# Minibinder variants against a Thermofilum cyclophilin-like protein

The target was the cyclophilin TM1367-like domain-containing protein from Thermofilum.

Target sequence, possibly a single domain: MPRKIEITIEKFGKQLAVLELKEAQIPLSFSNLSQLTRLVTVVKKAGPLLLINIQLPMSPEGSIASGYKTGEVLTVPSSKSLAIVTQDKDSLPLEVYKAGTVKDGLENLLKLEDGSIVTLKARIIAEEEQTV

Starting binder: NRRRLEEETRALVKETIREKDKNQGLSEDDKSDLYQMMQLLVEHGTDKELEQLIRELKEEIAEQ

In silico complex, binder last:
Amino acid sequence: MPRKIEITIEKFGKQLAVLELKEAQIPLSFSNLSQLTRLVTVVKKAGPLLLINIQLPMSPEGSIASGYKTGEVLTVPSSKSLAIVTQDKDSLPLEVYKAGTVKDGLENLLKLEDGSIVTLKARIIAEEEQTV
Amino acid sequence: NRRRLEEETRALVKETIREKDKNQGLSEDDKSDLYQMMQLLVEHGTDKELEQLIRELKEEIAEQ
Repeated sequence: MPRKIEITIEKFGKQLAVLELKEAQIPLSFSNLSQLTRLVTVVKKAGPLLLINIQLPMSPEGSIASGYKTGEVLTVPSSKSLAIVTQDKDSLPLEVYKAGTVKDGLENLLKLEDGSIVTLKARIIAEEEQTV
Repeated sequence: NRRRLEEETRALVKETIREKDKNQGLSEDDKSDLYQMMQLLVEHGTDKELEQLIRELKEEIAEQ
């Protein structure tokens, strides 16, 4: 049963954005990512990417995409980071893996300054609703 | 200058916590987040990043 991780990005207790990462897209990294509950970390701008350091090991996945669209969320195992695509690209100079999308608040993430500090709050959600 | 920035950051974080806790209540986790933000930048951040945090904290306090 596939699950997803919903990551809320906050600053000073105010919600800026919500990311959605899907187990179906990152089956090899999901268990490590599911350990993420709450983390204060730095955001860095790197060309078409907004990098969020999560300091968790992640695995290469089996799917290589032909392009990256603004608002997609990627894993970056080499730097133990998530990346948010801020500009459409056909290719990237790093091995990255599609993990999900920005569900809400992309415009707030685009306004963040390089070096901003945020809080990540993660929760695991089953994709199937419980039958009453 | 670095020491001054660090001391000002510590004072502003404490003030921010006090004001937010008074006005809306903060969980212990929320207080810990603000202290971790300070610690991350004091230990590893540039002077520019501390100045950015100081500016943001002053704005946050003013909004309380």

All structures and binding effects here were inferred by computation, not observed in experiments.

## 1. D29→E

For the D29→E variant, binding to the target was predicted to deteriorate. In the starting binder, D29 on helix 2 rested against target R38. Glutamate kept the charge and added a methylene, but the variant could not be placed reliably on the target. Length may therefore have mattered here, and D29 stayed.

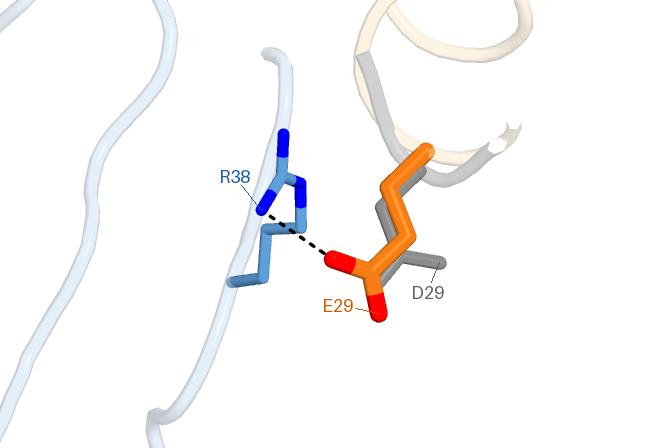
D29→E beside target R38, with the old side chain in gray, the new one in orange and the target residue in blue. Here and below, any dashes link polar atoms that lie close in one sampled model; only those that persist from model to model count as bonds in the text.

## 2. L53→V

Relative to the starting design, L53→V was predicted to bind worse. Binder L53, on helix 3, lay against F12, an aromatic residue in a target loop. Valine is shorter and may have filled the space poorly among these particular neighbors, although no dependable complex emerged to check that. Leucine was retained.

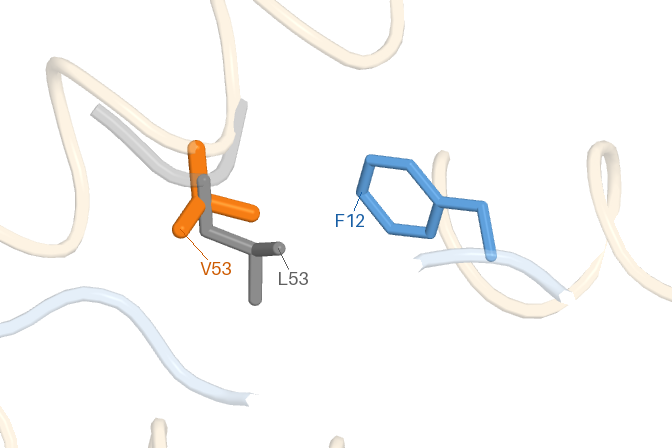
L53→V near target F12, with the variant laid onto the earlier design's pose.

## 3. Q52→R

Q52→R was predicted to make a worse binder. On binder helix 3, Q52 had hydrogen-bonded to target E113 and S116. A positive charge near E113 looked reasonable on paper, but arginine is longer and its side chain cannot accept hydrogen bonds as glutamine does. Either difference could have mattered; the binding mode was uncertain, and the mutation was dropped.

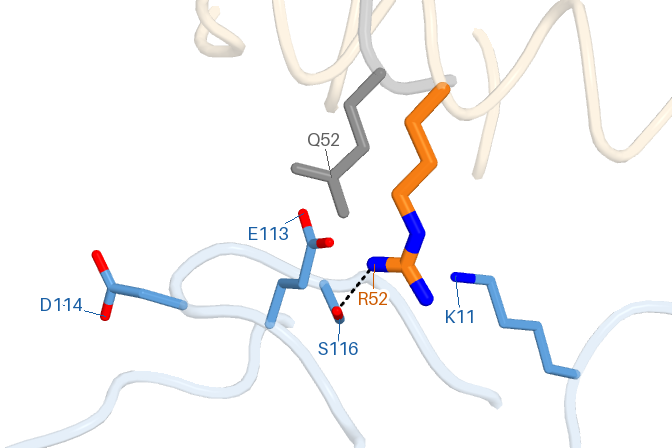
Q52→R with target K11, E113, D114 and S116.

## 4. L53→Y

With L53→Y, predicted binding weakened. Tyrosine could in principle have stacked on target F12, where the binder's leucine had sat, but the prediction settled on no clear arrangement. A rigid ring with a polar tip may have been hard to accommodate. The starting design remained the best so far.

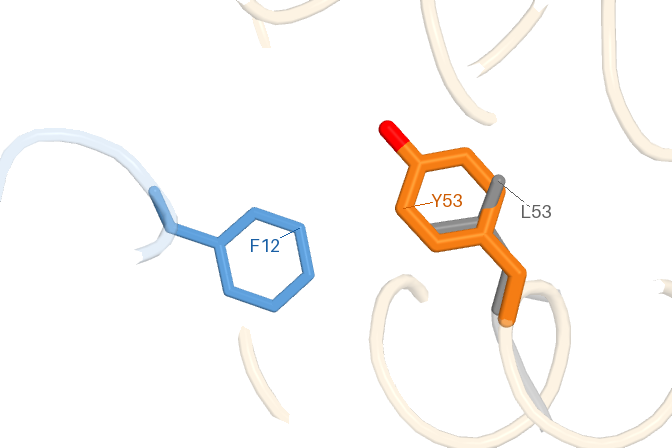
L53→Y next to target F12.

## 5. D30→E

Compared with the starting design, D30→E was predicted to bind far worse. Binder D30, on helix 2, had formed salt bridges with R38 and K121 on the target's strands. The variant had no trustworthy pose and was discarded. Since the charge was unchanged, the likely lesson was that aspartate's shorter reach suited those basic residues.

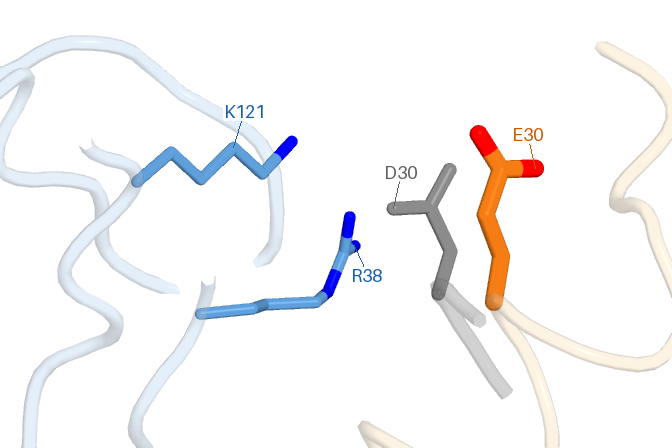
D30→E with target R38 and K121, the variant superimposed on the earlier design's pose.

## 6. E56→F

E56→F was computed to give a much worse binder. On binder helix 3, E56 had paired with target K11 and touched F12, while sitting near the like-charged target E113. Phenylalanine removed the charge and put a bulky hydrophobe in these partly charged surroundings, which may have needed a polar side chain. Its contacts could not be established, and E56 was kept.

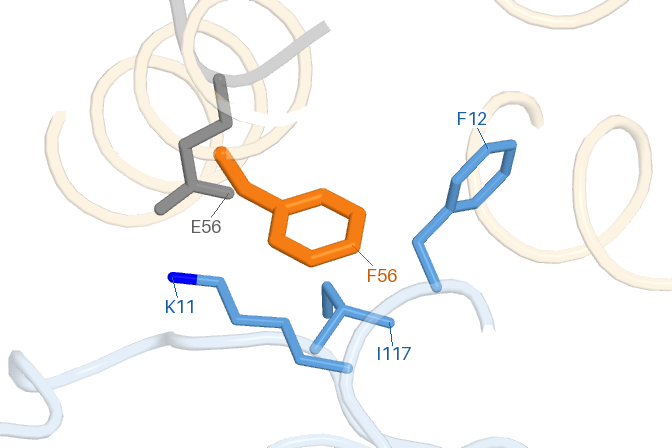
E56→F among target K11, F12 and I117.

## 7. Q52→K

For the Q52→K variant, modelled binding declined. Like arginine, lysine replaced the binder's neutral amide beside target E113 and S116 with a long cation and left the bound arrangement unresolved. Together, the two results suggested that a nearby acid was not enough to make a positive charge useful here. Glutamine stayed.

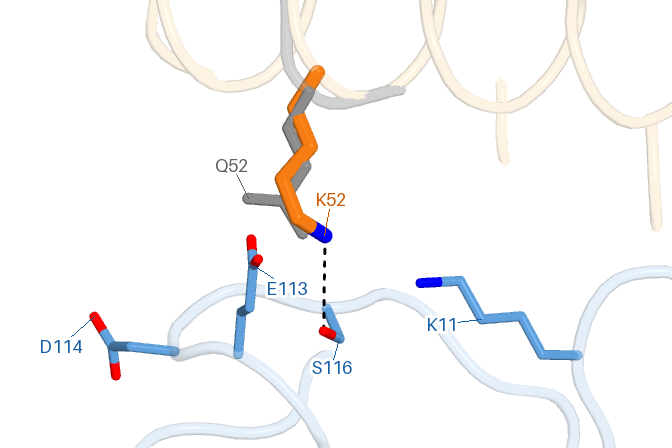
Q52→K with target K11, E113, D114 and S116.

## 8. L41→S and E60→D

Against the starting design, L41→S with E60→D was predicted to bind far worse. Binder L41, on helix 2, had contacted target I117, while E60, on helix 3, had leaned on target F12 and formed a salt bridge with K14. Serine offered less hydrophobic surface and aspartate less reach. With both changed and no reliable structure, neither could be singled out, and neither was carried forward.

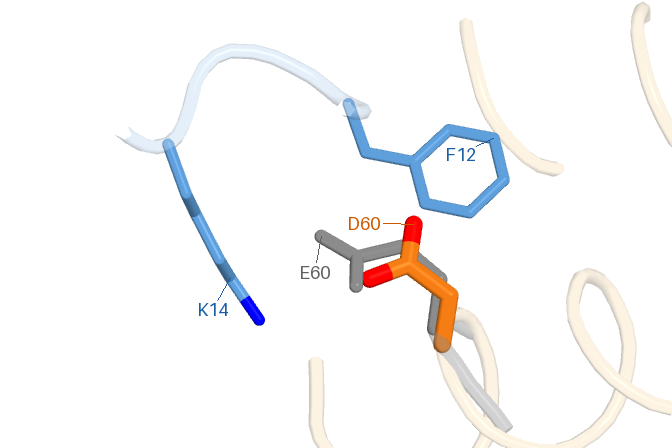
E60→D near target F12 and K14, with the variant overlaid on the earlier design's pose.

## 9. L34→F

L34→F was predicted to produce a better binder. Position 34 on binder helix 2 touched target F12 both before and after the mutation. The gain plausibly came from a fuller fit against the same partner, with one aromatic ring meeting another. This variant became the best design so far.

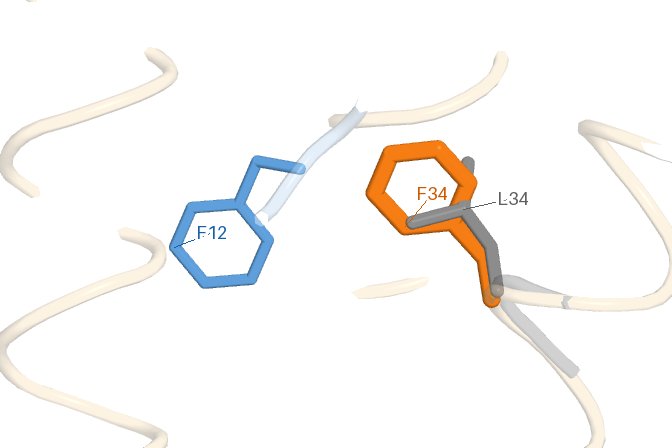
L34→F beside target F12.

## 10. L41→Y

With L41→Y added, predicted binding improved. Tyrosine preserved leucine's packing against target I117 and added a hydrogen bond to that residue's backbone, a combination well suited to an exposed strand. Binder L40 also picked up target V40.

Elsewhere, binder Q52 lost its hydrogen bonds to target E113 and S116, and binder R55 lost its salt bridge to E113, so those interactions were apparently expendable. Y41 was carried forward with F34.

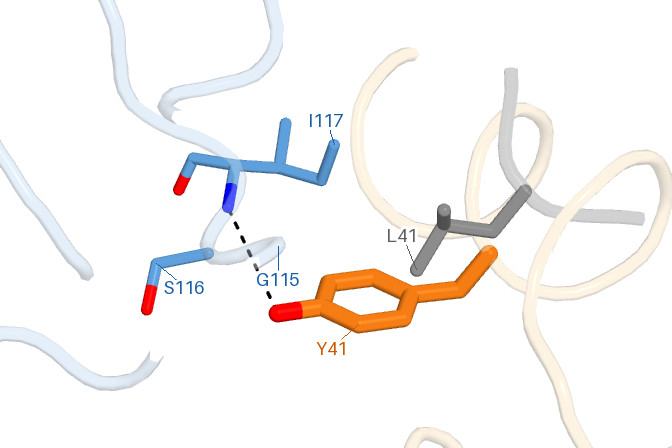
L41→Y alongside target G115, S116 and I117.

## 11. F34→Y

Relative to the best design so far, F34→Y was predicted to bind much worse. The ring still met target F12, but binder K20 lost its packing and backbone hydrogen bond there. Binder D30 lost its salt bridge to target K121, while binder E49 gained one to target K44 but came near the like-charged target D114. The added hydroxyl may have fitted poorly in a hydrophobic spot and shifted the interface. F34 stayed.

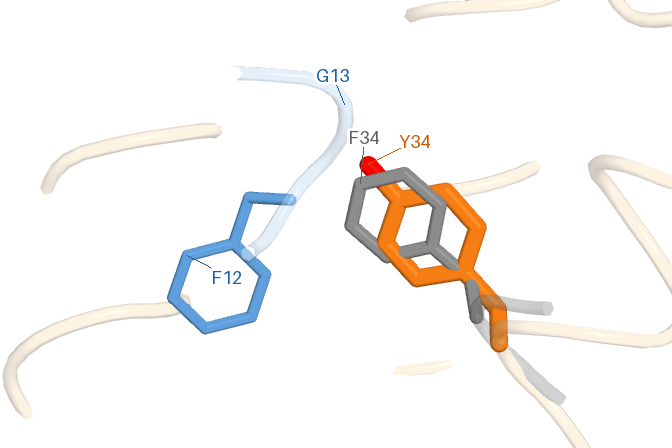
F34→Y with target F12 and G13.

## 12. L53→K

L53→K was computed to make a far worse binder. It put a charge where the binder's leucine had provided a nonpolar surface for target F12, and no convincing bound structure resulted. The cost of stripping water from lysine was a plausible cause. The mutation was rejected.

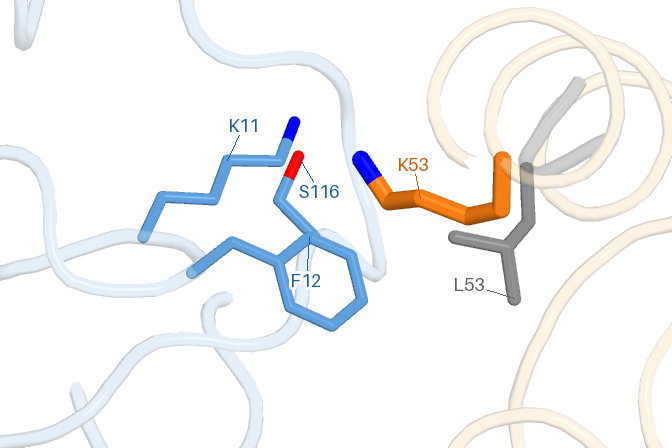
L53→K near target K11, F12 and S116.

## 13. L53→V

For L53→V, now in a binder carrying F34 and Y41, predicted binding improved greatly. Valine touched target F12 just as leucine had. The only other change brought binder E49 close to the like-charged target D114, so the contacts did not explain the gain.

The same mutation had been unfavorable in trial 2. Perhaps the larger residues at 34 and 41 left a space better matched to valine, though their roles were not separated. V53 joined the best design so far.

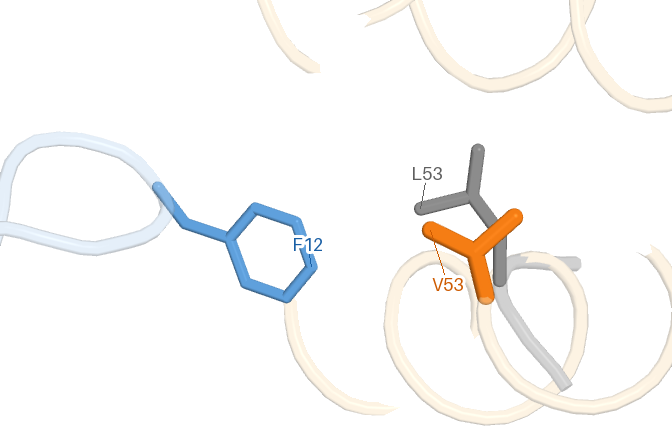
L53→V beside target F12.

## 14. T16→L and E49→N

Compared with the best design so far, T16→L with E49→N was predicted to bind better. On binder helix 1, T16 had made no consistent contact, whereas leucine reached target F12. On helix 3, E49 had formed a salt bridge with target K44 but sat near target D114. Neutral asparagine gave up that bridge, removed the charge conflict and hydrogen-bonded to the D114 backbone.

Binder Y41 also gained contact with target S116, while binder K20 stopped packing against F12. Either mutation could have supplied the benefit, and both were kept.

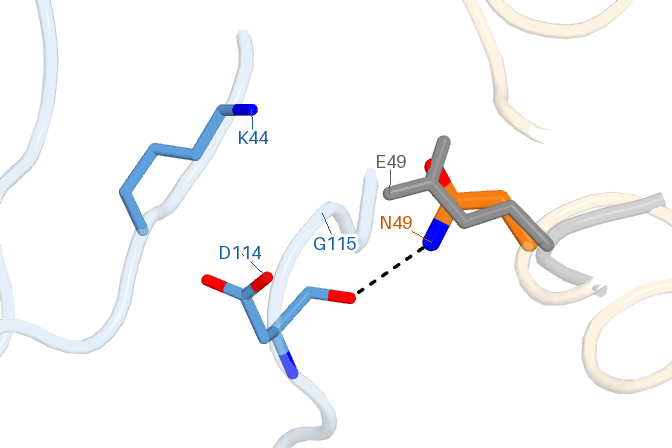
E49→N with target K44, D114 and G115.

## 15. E56→Q

E56→Q was predicted to be a roughly neutral change. Glutamine still touched target F12 but lost the salt bridge to K11. New hydrogen bonds, from binder Y41 to target K11 and from binder Q52 to target E113, may have compensated. Set beside the phenylalanine result, this suggested that size and polarity mattered more than charge at position 56. The best design so far retained E56.

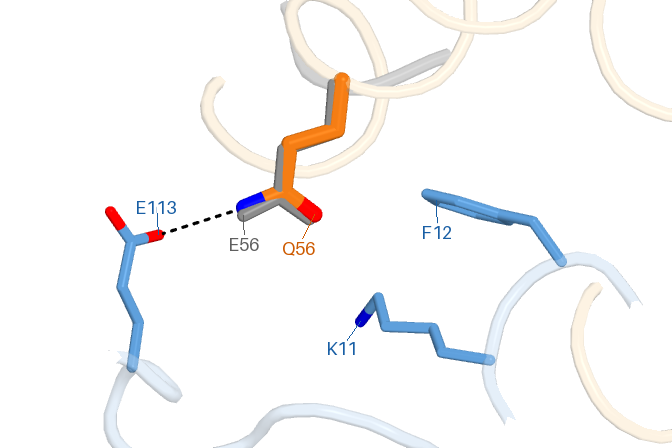
E56→Q among target K11, F12 and E113.

## 16. D33→Q and M37→L

For the variant combining D33→Q and M37→L, both on binder helix 2, modelled binding deteriorated sharply. D33 had formed a salt bridge with target R38 and rested on V40, whereas glutamine only grazed target R38, V40 and T119. M37 had spanned target F12 and I117; leucine kept F12 but exchanged I117 for K11 and V40.

Binder V13 and Y41 gained contact with target F12, and Y41 hydrogen-bonded to target K11. However, binder L16 and K20 lost their hold on F12, and binder D29 left target R38. This rearrangement could not be assigned to either mutation alone, and both were dropped.

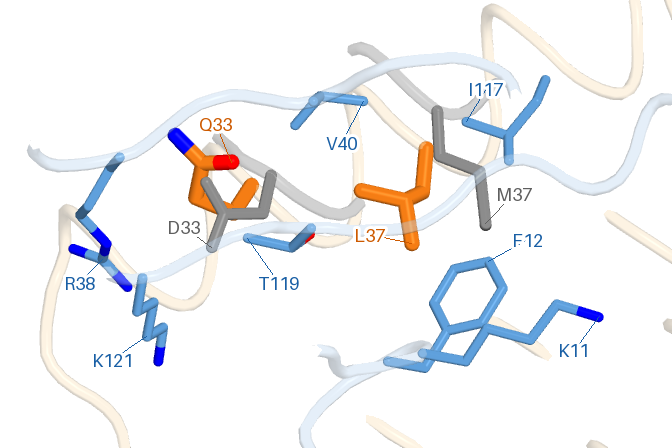
M37→L and D33→Q with target K11, F12, R38, V40, I117, T119 and K121.

## The final design and the target's preferences

The best design overall carried T16→L, L34→F, L41→Y, E49→N and L53→V. It was predicted to bind far better than the start, with a confidently modelled interface.

Final binder: NRRRLEEETRALVKELIREKDKNQGLSEDDKSDFYQMMQLYVEHGTDKNLEQVIRELKEEIAEQ

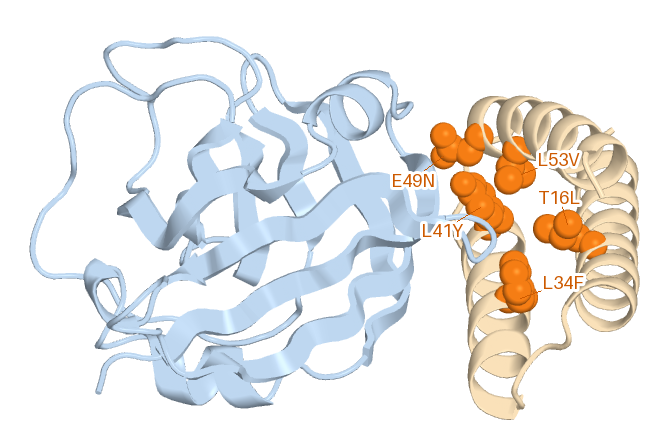
The final complex, with the target in pale blue, the binder in pale orange and side chains that differ from the start as orange spheres.

The predictions favored a closely fitted, largely hydrophobic pocket around target F12, built from binder L16, F34, M37, V53 and L57, with K20 hydrogen-bonding to the F12 backbone. Position 34 preferred phenylalanine to leucine and strongly disfavored tyrosine. Position 53 favored an aliphatic residue over tyrosine or lysine, with valine beating leucine only once F34 and Y41 were present.

Along the target's strands, the favored binder covered V40 and I117 using Q36, M37 and L40, while Y41 supplied both packing and a backbone hydrogen bond. Its short acids D29, D30 and D33 faced target R38, with D30 also reaching K121. The predictions argued against lengthening D29 and especially D30, and against the D33→Q and M37→L pair.

Around that core, the predictions favored polar binder residues: glutamine over a cation at 52, glutamate or glutamine over phenylalanine at 56, and possibly a neutral amide at 49 beside target D114. Binder E60 and E63 paired with target K14, and shortening positions 41 and 60 together was strongly disfavored.